User: The target is a coil containing protein. Where does an 80-residue minibinder sit on it, given these sequences?

Target: MLKSYKCHKEVLARPMTRGEYNEYRGWTMPEDEDPSDQGYLVEYPDSPTTGMPEGHTNYISWSPKEQFENGYFHLPEQEDLTGIMRYFAYKHLPEKLQKVSKPVGDLSLLMNELPDGPEKSAGLRKLLEAKDCFVRAALG

Starting binder: GEEESEDEKYMDEEEAREFLAMIKRNLTGNFKVYRKHGVSPDAIRNAALEFVELVAEEYRPELRRKVREAYRKLVEEASQ

Computed backbone of the complex, before any changes:
């Protein structure tokens, strides 16, 4: 019986068409596939493997755009955060506290994609207080 | 649609009051918990003061001087 799990692992990716990816791998693309299909080259840092193109020691794949964007969102550099989002930065914290603060910071990035307006702003402020409470709780 | 105003970009009066109330609660909690775990009061105070501009940026430009003053006062009150 299969049980449900949720992944917290991150990937590296960049835009790449199906045709570009097949050329990148040195593969002959099947005739029934469209080389202009939009998508992403995806690298899995936790999956070391051999036989990948030069510059990759980890497994890579190609994912169609819609499939990838339904499953992932971009994580900006902490230094690039602006406004209230700066309060959700966590990478400078000890690892124990990052386990608490990172999920909230990632949620704040997702919620920040909502339309600008007073409800989003209020929600982010409340989420920030919640994050600070959880960090203090983790300290005990 | 209609042109959006700068007023919709910033907090209204009730939101602004609630934000400072939340800041006060967080400062109080930080001083209580971090001192318990051996962080010096001066270190906590200095770290909190690094955020004065970030707090002020949430407010309309014309309020920021008063907000900076209020924030610094809240940090001092929480440190006692």
């Amino acid at each position: 019986m299969l049980k449900s799990y949720k992944c917290h692992k991150e990937v590296l990716a960049r835009p790449m068409t199906r045709g570009e990816y097949n050329e990148y791998r040195g593969w002959t693309m099947p005739e029934d596939e469209d080389p202009s299909d939009q998508g992403y080259l995806v690298e899995y840092p936790d999956s070391p493997t051999t036989g990948m193109p030069e510059g990759h020691t980890n497994y890579i794949s190609w994912s169609p755009k819609e499939q990838f964007e339904n499953g992932y969102f971009h994580l900006p550099e902490q230094e690039d955060l602006t406004g209230i989002m700066r309060y959700f930065a966590y990478k400078h914290l000890p690892e124990k506290l990052q386990k608490v603060s990172k999920p909230v910071g990632d949620l704040s990035l997702l919620m920040n994609e909502l339309p600008d307006g007073p409800e989003k702003s209020a929600g982010l402020r409340k989420l920030l207080e919640a994050k600070d409470c959880f960090v203090r709780a983790a300290l005990g | 649609g209609e042109e959006e105003s700068e007023d919709e970009k910033y907090m209204d009066e009730e939101e602004a009051r609630e934000f400072l109330a939340m800041i006060k609660r967080n400062l109080t909690g930080n001083f209580k918990v971090y001192r318990k775990h051996g962080v010096s009061p001066d270190a906590i105070r200095n770290a909190a003061l690094e955020f004065v501009e970030l707090v002020a940026e949430e407010y309309r430009p014309e309020l920021r001087r008063k907000v900076r003053e209020a924030y610094r006062k809240l940090v001092e009150e929480a440190s006692q």

Model: The site is mostly helical, with charged target residues Arg125, Glu129, Asp132 and Arg136, nonpolar Leu139, and a patch around Arg86 and Tyr87. Every structure and binding outcome here is computed, not measured.

User: Binder Tyr34 rests against target Leu139. Is swapping Tyr34 to His beneficial, detrimental or neutral?

Model: Neutral, by prediction. His also meets Leu139, suggesting either ring can serve. The starting binder remains the best design so far, and each variant builds on whichever design holds that place.

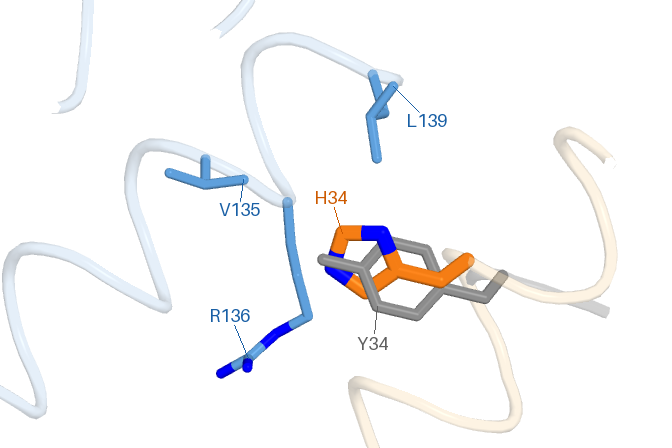
Tyr34 to His near target Val135, Arg136 and Leu139, with the old side chain gray, the new orange and the target's residues blue. These views use one predicted model apiece and draw its polar contacts as dashes; the description keeps to bonds found in a majority of the models.

User: Binder Phe19 lies against target Arg125. What does Phe19 to Glu do?

Model: It greatly impairs predicted binding, leaving no reliable placement. Glu could pair with arginine in principle, but the ring's broad surface seems to matter more.

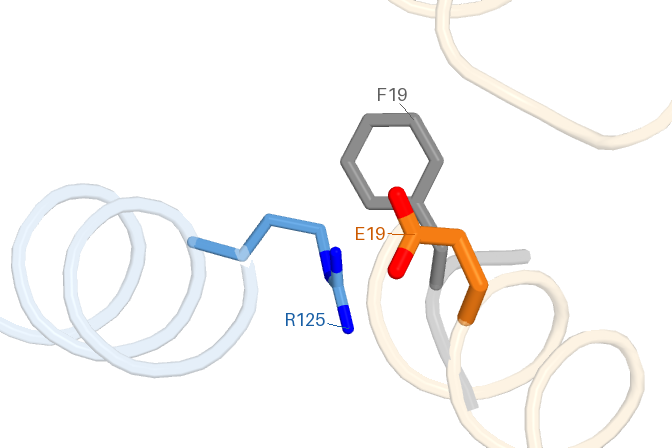
Phe19 to Glu beside target Arg125.

User: Binder Val33 touches target Arg136 and Leu139. Following Val33 to Leu, how does the binder compare?

Model: It is predicted to bind far worse than the best design so far. Its position becomes uncertain, perhaps because the longer side chain overfills a snug space.

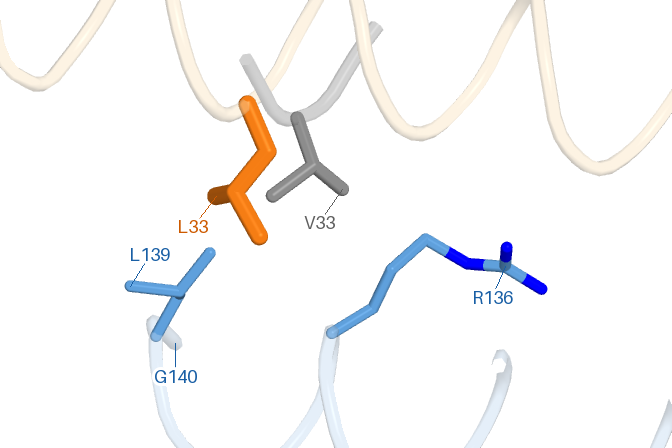
Val33 to Leu near target Arg136, Leu139 and Gly140.

User: Rate Phe19 to His, Val33 to Leu and Tyr34 to Phe together. The originals cover target Arg125, Arg136 and Leu139.

Model: Very harmful, the prediction suggests, with no dependable complex. Leu33 is damaging alone and could explain this without the others.

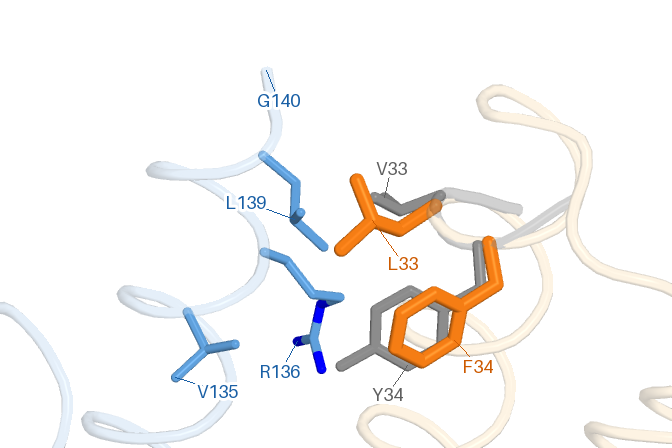
Val33 to Leu and Tyr34 to Phe, overlaid on the earlier pose near target Arg136 and Leu139.

User: Would one anticipate weaker predicted binding from Ala21 to Arg, Lys36 to Gly and His37 to Lys? Ala21 has no steady partner. Lys36 and His37 hydrogen-bond to the target backbone at Gly140, and His37 also at Leu139.

Model: Yes, much weaker binding is predicted, without a clear placement. Lost backbone bonds or a helix loosened by glycine could contribute.

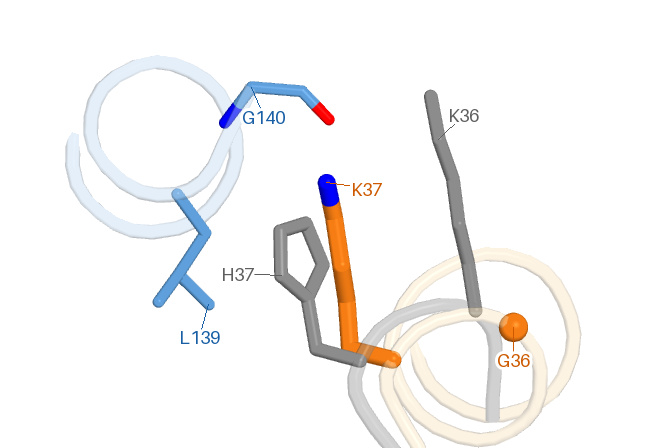
His37 to Lys and Lys36 to Gly, overlaid on the earlier pose near target Leu139 and Gly140.

User: Is Glu8 to Gln, Gly29 to Ile and Glu57 to Asp an upgrade or a downgrade? Glu8 grazes target Pro118, Gly29 grazes target Arg136, and Glu57 forms a salt bridge with target Arg86.

Model: A large predicted downgrade, with unresolved contacts. Ile may crowd Arg136, or the shorter Asp may fall short of Arg86.

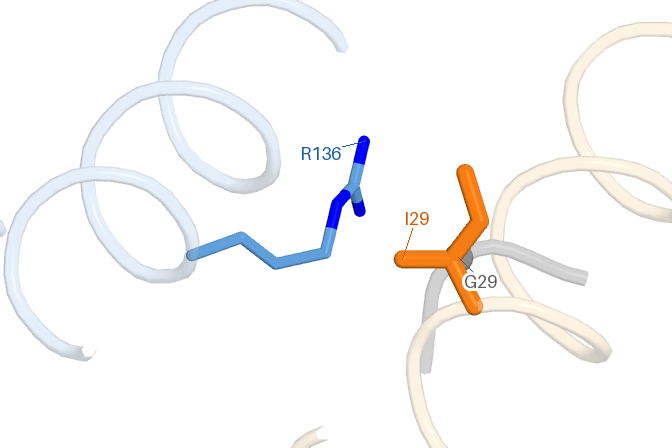
Gly29 to Ile beside target Arg136.

User: Choose a label for Phe19 to Tyr, Arg25 to Gln and Glu58 to Arg. The originals meet the target's Arg125, Glu129 and Ile84 backbone, respectively.

Model: Strongly detrimental, as modelled. No trustworthy arrangement emerges. Removing the salt bridge to Glu129 is one possible cause, though no swap is isolated.

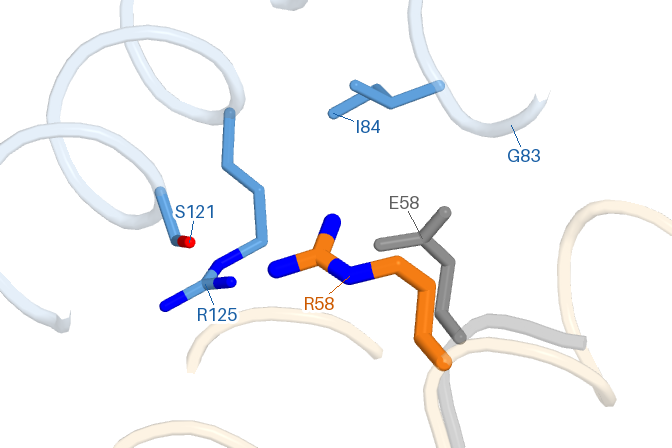
Glu58 to Arg, overlaid on the earlier pose near target Ile84 and Arg125.

User: Explain what Val33 to Leu, Leu54 to Lys and Glu57 to Ala do. Val33 meets target Arg136 and Leu139, Leu54 leans on target Arg86 and Tyr87, and Glu57 pairs with that Arg86.

Model: They severely impair predicted binding, and the docking is uncertain. Beyond the cost of Leu33, adding a positive charge and removing a negative one beside Arg86 probably hurts.

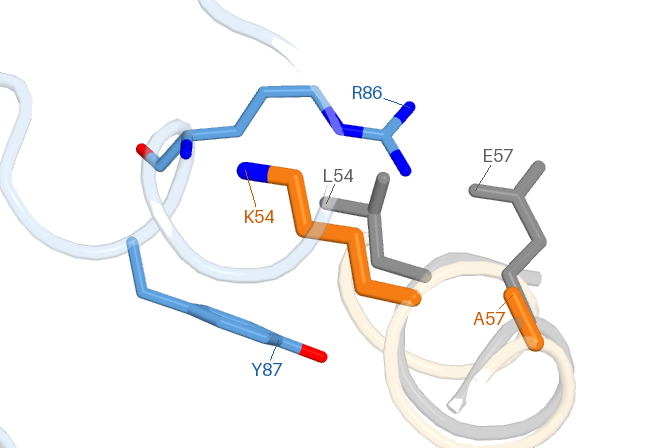
Leu54 to Lys and Glu57 to Ala, overlaid on the earlier pose near target Arg86 and Tyr87.

User: After Phe19 to Trp, at the contact with target Arg125, how does the binder compare?

Model: It is predicted to bind worse, with no secure placement. The loss is smaller than with Glu, so a larger aromatic ring may partly stand in for Phe.

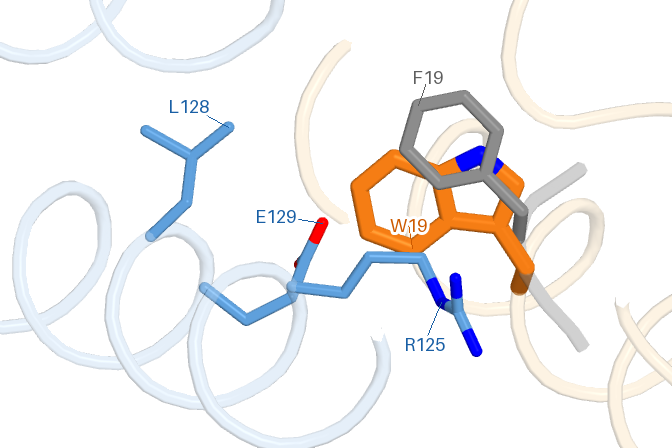
Phe19 to Trp near target Arg125, Leu128 and Glu129.

User: Rate Glu15 to Asp, Gly29 to Ala and Phe51 to Trp. Glu15 pairs with target Arg125, Gly29 skims target Arg136, and Phe51 sits against target Tyr87.

Model: Beneficial, by prediction, and all three carry forward in the best design so far. Asp15 keeps the salt bridge, Ala29 settles against Arg136, and Trp51 reaches target Arg86 as well as Tyr87. Fuller packing and alanine's preference for helices may help, but no single swap can take the credit.

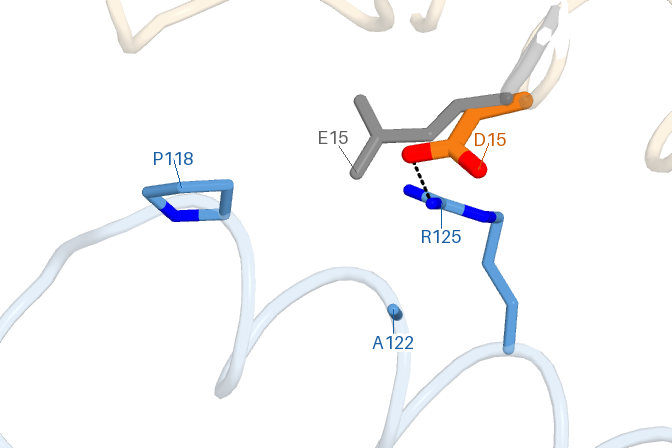
Glu15 to Asp near target Pro118, Ala122 and Arg125.

User: Is weaker binding predicted for Phe19 to Leu, which replaces the ring against target Arg125?

Model: Yes, far weaker binding is predicted, with no well-defined complex. Being nonpolar seems insufficient here; a flat ring probably suits arginine's flat, charged end.

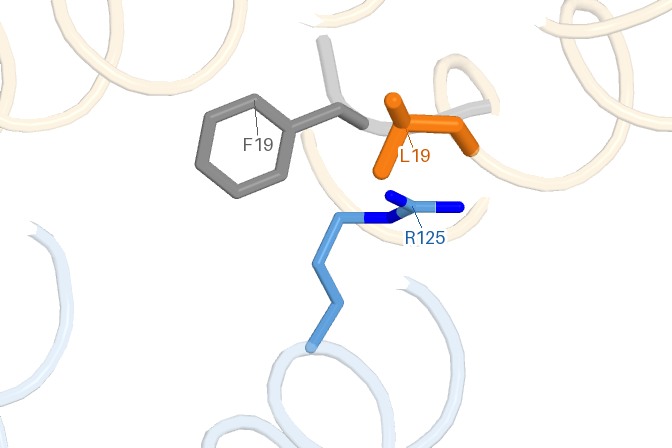
Phe19 to Leu beside target Arg125.

User: Binder Glu8 now has no steady target contact. Is Glu8 to Tyr an upgrade or a downgrade?

Model: Neither; it is a predicted sideways move, so Glu8 stays. Tyr lies against target Gly117 and Pro118, but this extra contact apparently adds little.

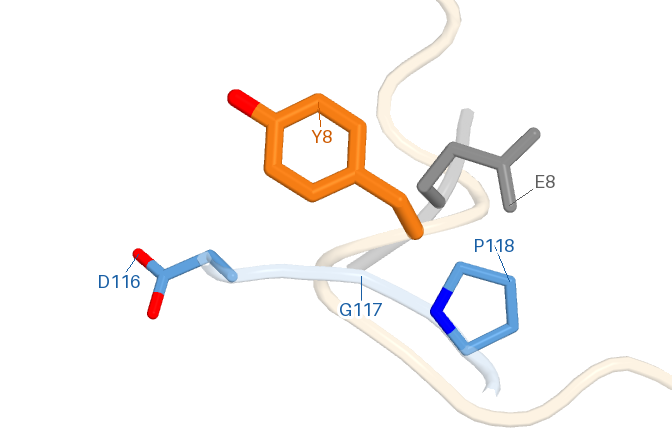
Glu8 to Tyr near target Asp116, Gly117 and Pro118.

User: Which label fits Met22 to Tyr, His37 to Lys and Val55 to Ile? Met22 touches target Glu129, His37 holds target Leu139, and Val55's backbone hydrogen-bonds to target Tyr87.

Model: Detrimental, as computed. Tyr22 keeps Glu129 and adds a hydrogen bond to target Asp132, Lys37 retains the Leu139 contacts, and Ile55 loses Tyr87. Binder Glu58 replaces Asp15 in pairing with target Arg125, while binder Trp51 leaves target Arg86. The losses may outweigh the gains.

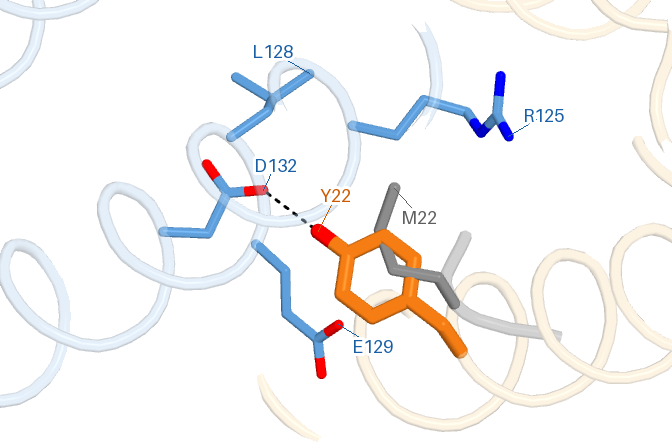
Met22 to Tyr near target Glu129 and Asp132.

User: What do Met11 to Arg, Ala29 to Met and Tyr34 to Phe do? The originals touch target Arg125, Arg136 and Leu139, respectively.

Model: They sharply impair modelled binding and leave the contacts unknown. Arg11 might repel Arg125, and Met29 might be too bulky.

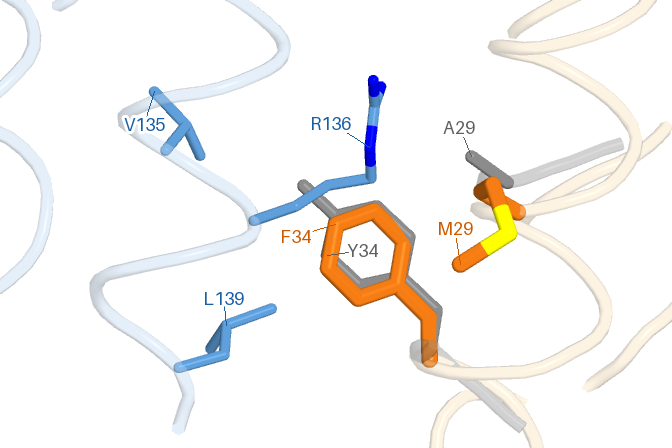
Tyr34 to Phe and Ala29 to Met, overlaid on the earlier pose near target Arg136 and Leu139.

User: How does the variant with Met22 to Arg, Ala29 to Val and His37 to Lys compare? Those positions meet target Glu129, Arg136 and Leu139.

Model: It is predicted to bind far worse, without a settled orientation. Branched Val may fit poorly where Ala sits, although the other swaps cloud that inference.

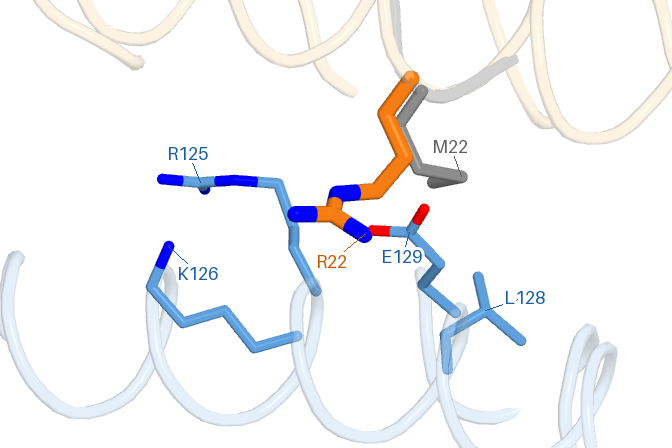
Met22 to Arg, overlaid on the earlier pose near target Arg125, Lys126 and Glu129.

User: Rate Arg25 to Asp, Asn26 to Asp and Val55 to Leu. Arg25 pairs with target Glu129, Asn26 hydrogen-bonds to target Asp132 and Arg136, and Val55's backbone bonds to target Tyr87.

Model: Very harmful, by prediction, with no convincing fit. The new acids would face Glu129 and Asp132, making repulsion plausible.

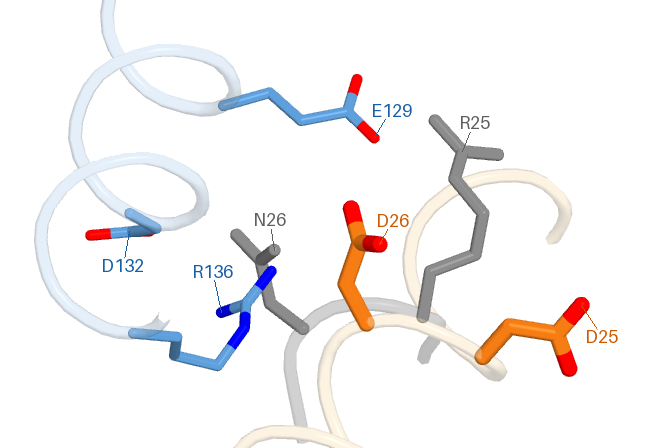
Asn26 to Asp and Arg25 to Asp, overlaid on the earlier pose near target Glu129, Asp132 and Arg136.

User: Arg60, in the binder's fourth helix, has no lasting target contact. Would one anticipate weaker modelled binding from Arg60 to Met?

Model: Yes, weaker binding is predicted. Met finds no partner either, yet binder Trp51 and Leu54 lose target Arg86, and binder Val55 loses its bond to target Tyr87. Binder Tyr10 gains target Gly117 and Pro118, while binder Glu6 nears the like-charged target Asp116. The effect seems indirect, perhaps through how the helices sit.

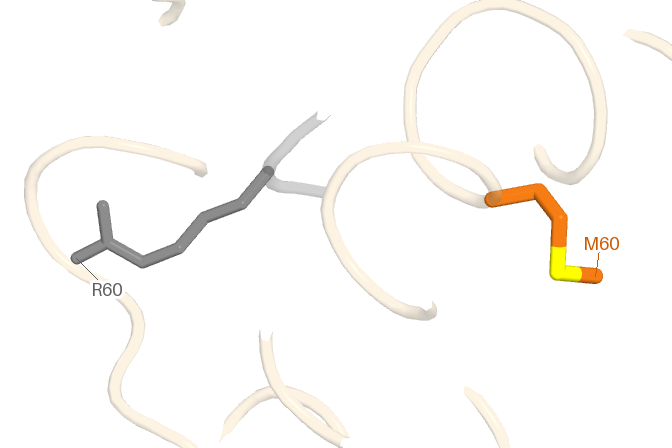
Arg60 to Met, with the old binder overlaid on the new pose and no target residue close enough to draw.

User: Is His37 to Lys, Glu57 to Arg and Glu58 to Lys an upgrade or a downgrade? His37 holds target Leu139, Glu57 pairs with target Arg86, and Glu58 brushes target Gly83 and Ile84.

Model: A steep predicted downgrade, and the binder cannot be placed reliably. Turning acids into bases near Arg86 probably replaces attraction with repulsion.

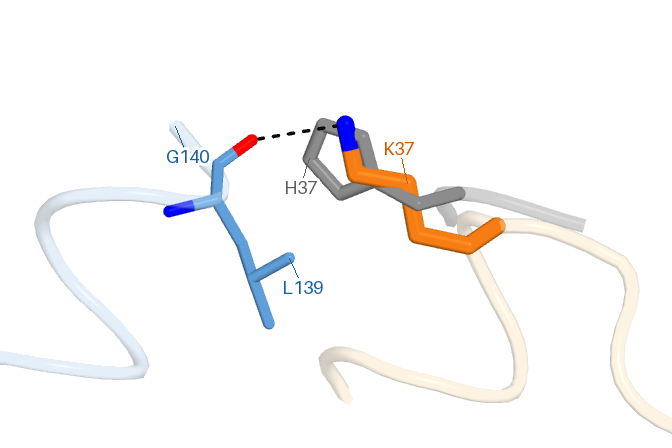
His37 to Lys near target Leu139 and Gly140.

User: Ala56 sits in a binder loop without a steady target contact. Is Ala56 to Pro beneficial, detrimental or neutral?

Model: Strongly beneficial, by prediction, so it is kept. Pro has no steady contact either, but the binder shifts. Its Asp7 meets target Ile84, and its Tyr10 and Glu6 approach target Asp116, despite Glu6's like charge. It loses Asp15's salt bridge to target Arg125, His37's bond to the target Leu139 backbone, and Trp51's contact with target Arg86. These exchanges do not explain the gain; proline may stiffen the loop in a favorable shape.

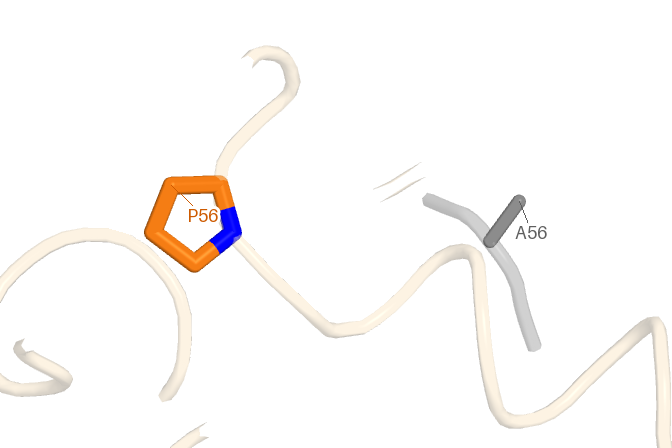
Ala56 to Pro, with the old binder overlaid on the new pose and no target residue close enough to draw.

User: Which design is best overall?

Model: The one carrying Glu15 to Asp, Gly29 to Ala, Phe51 to Trp and Ala56 to Pro. It is predicted to bind far better than the start, with a confidently modelled interface.

Final binder: GEEESEDEKYMDEEDAREFLAMIKRNLTANFKVYRKHGVSPDAIRNAALEWVELVPEEYRPELRRKVREAYRKLVEEASQ

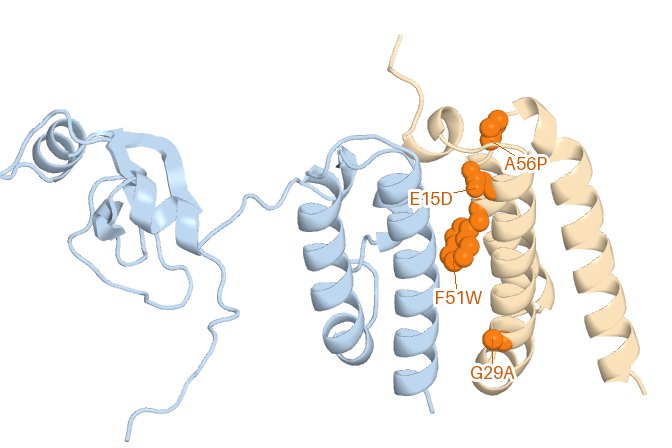
The final complex, with the target pale blue, the binder pale orange and side chains that differ from the start as orange spheres.

User: What does this target want from a binder?

Model: The predictions favor a second helix matched to the target's charged face. That means binder Phe19 against target Arg125, binder Met22 and positive Arg25 at target Glu129, and neutral, polar Asn26 and Asn30 bonding to target Arg136, with Asn26 also reaching target Asp132. Small Ala29 and compact Val33 fit against that same arginine, while binder Tyr34 and His37 cover target Leu139. His appears tolerable at position 34.

Elsewhere, the binder's nonpolar Trp51 and Leu54 cover target Tyr87, its acidic Asp7 pairs with target Arg125, and its Pro56 and Arg60 are favored without steady target contact.

The predictions argue against replacing Phe19 or lengthening Val33 to Leu. Less certainly, because those swaps come in groups, they disfavor bulk at position 29, acids facing target Glu129 and Asp132, and positive charges near target Arg86.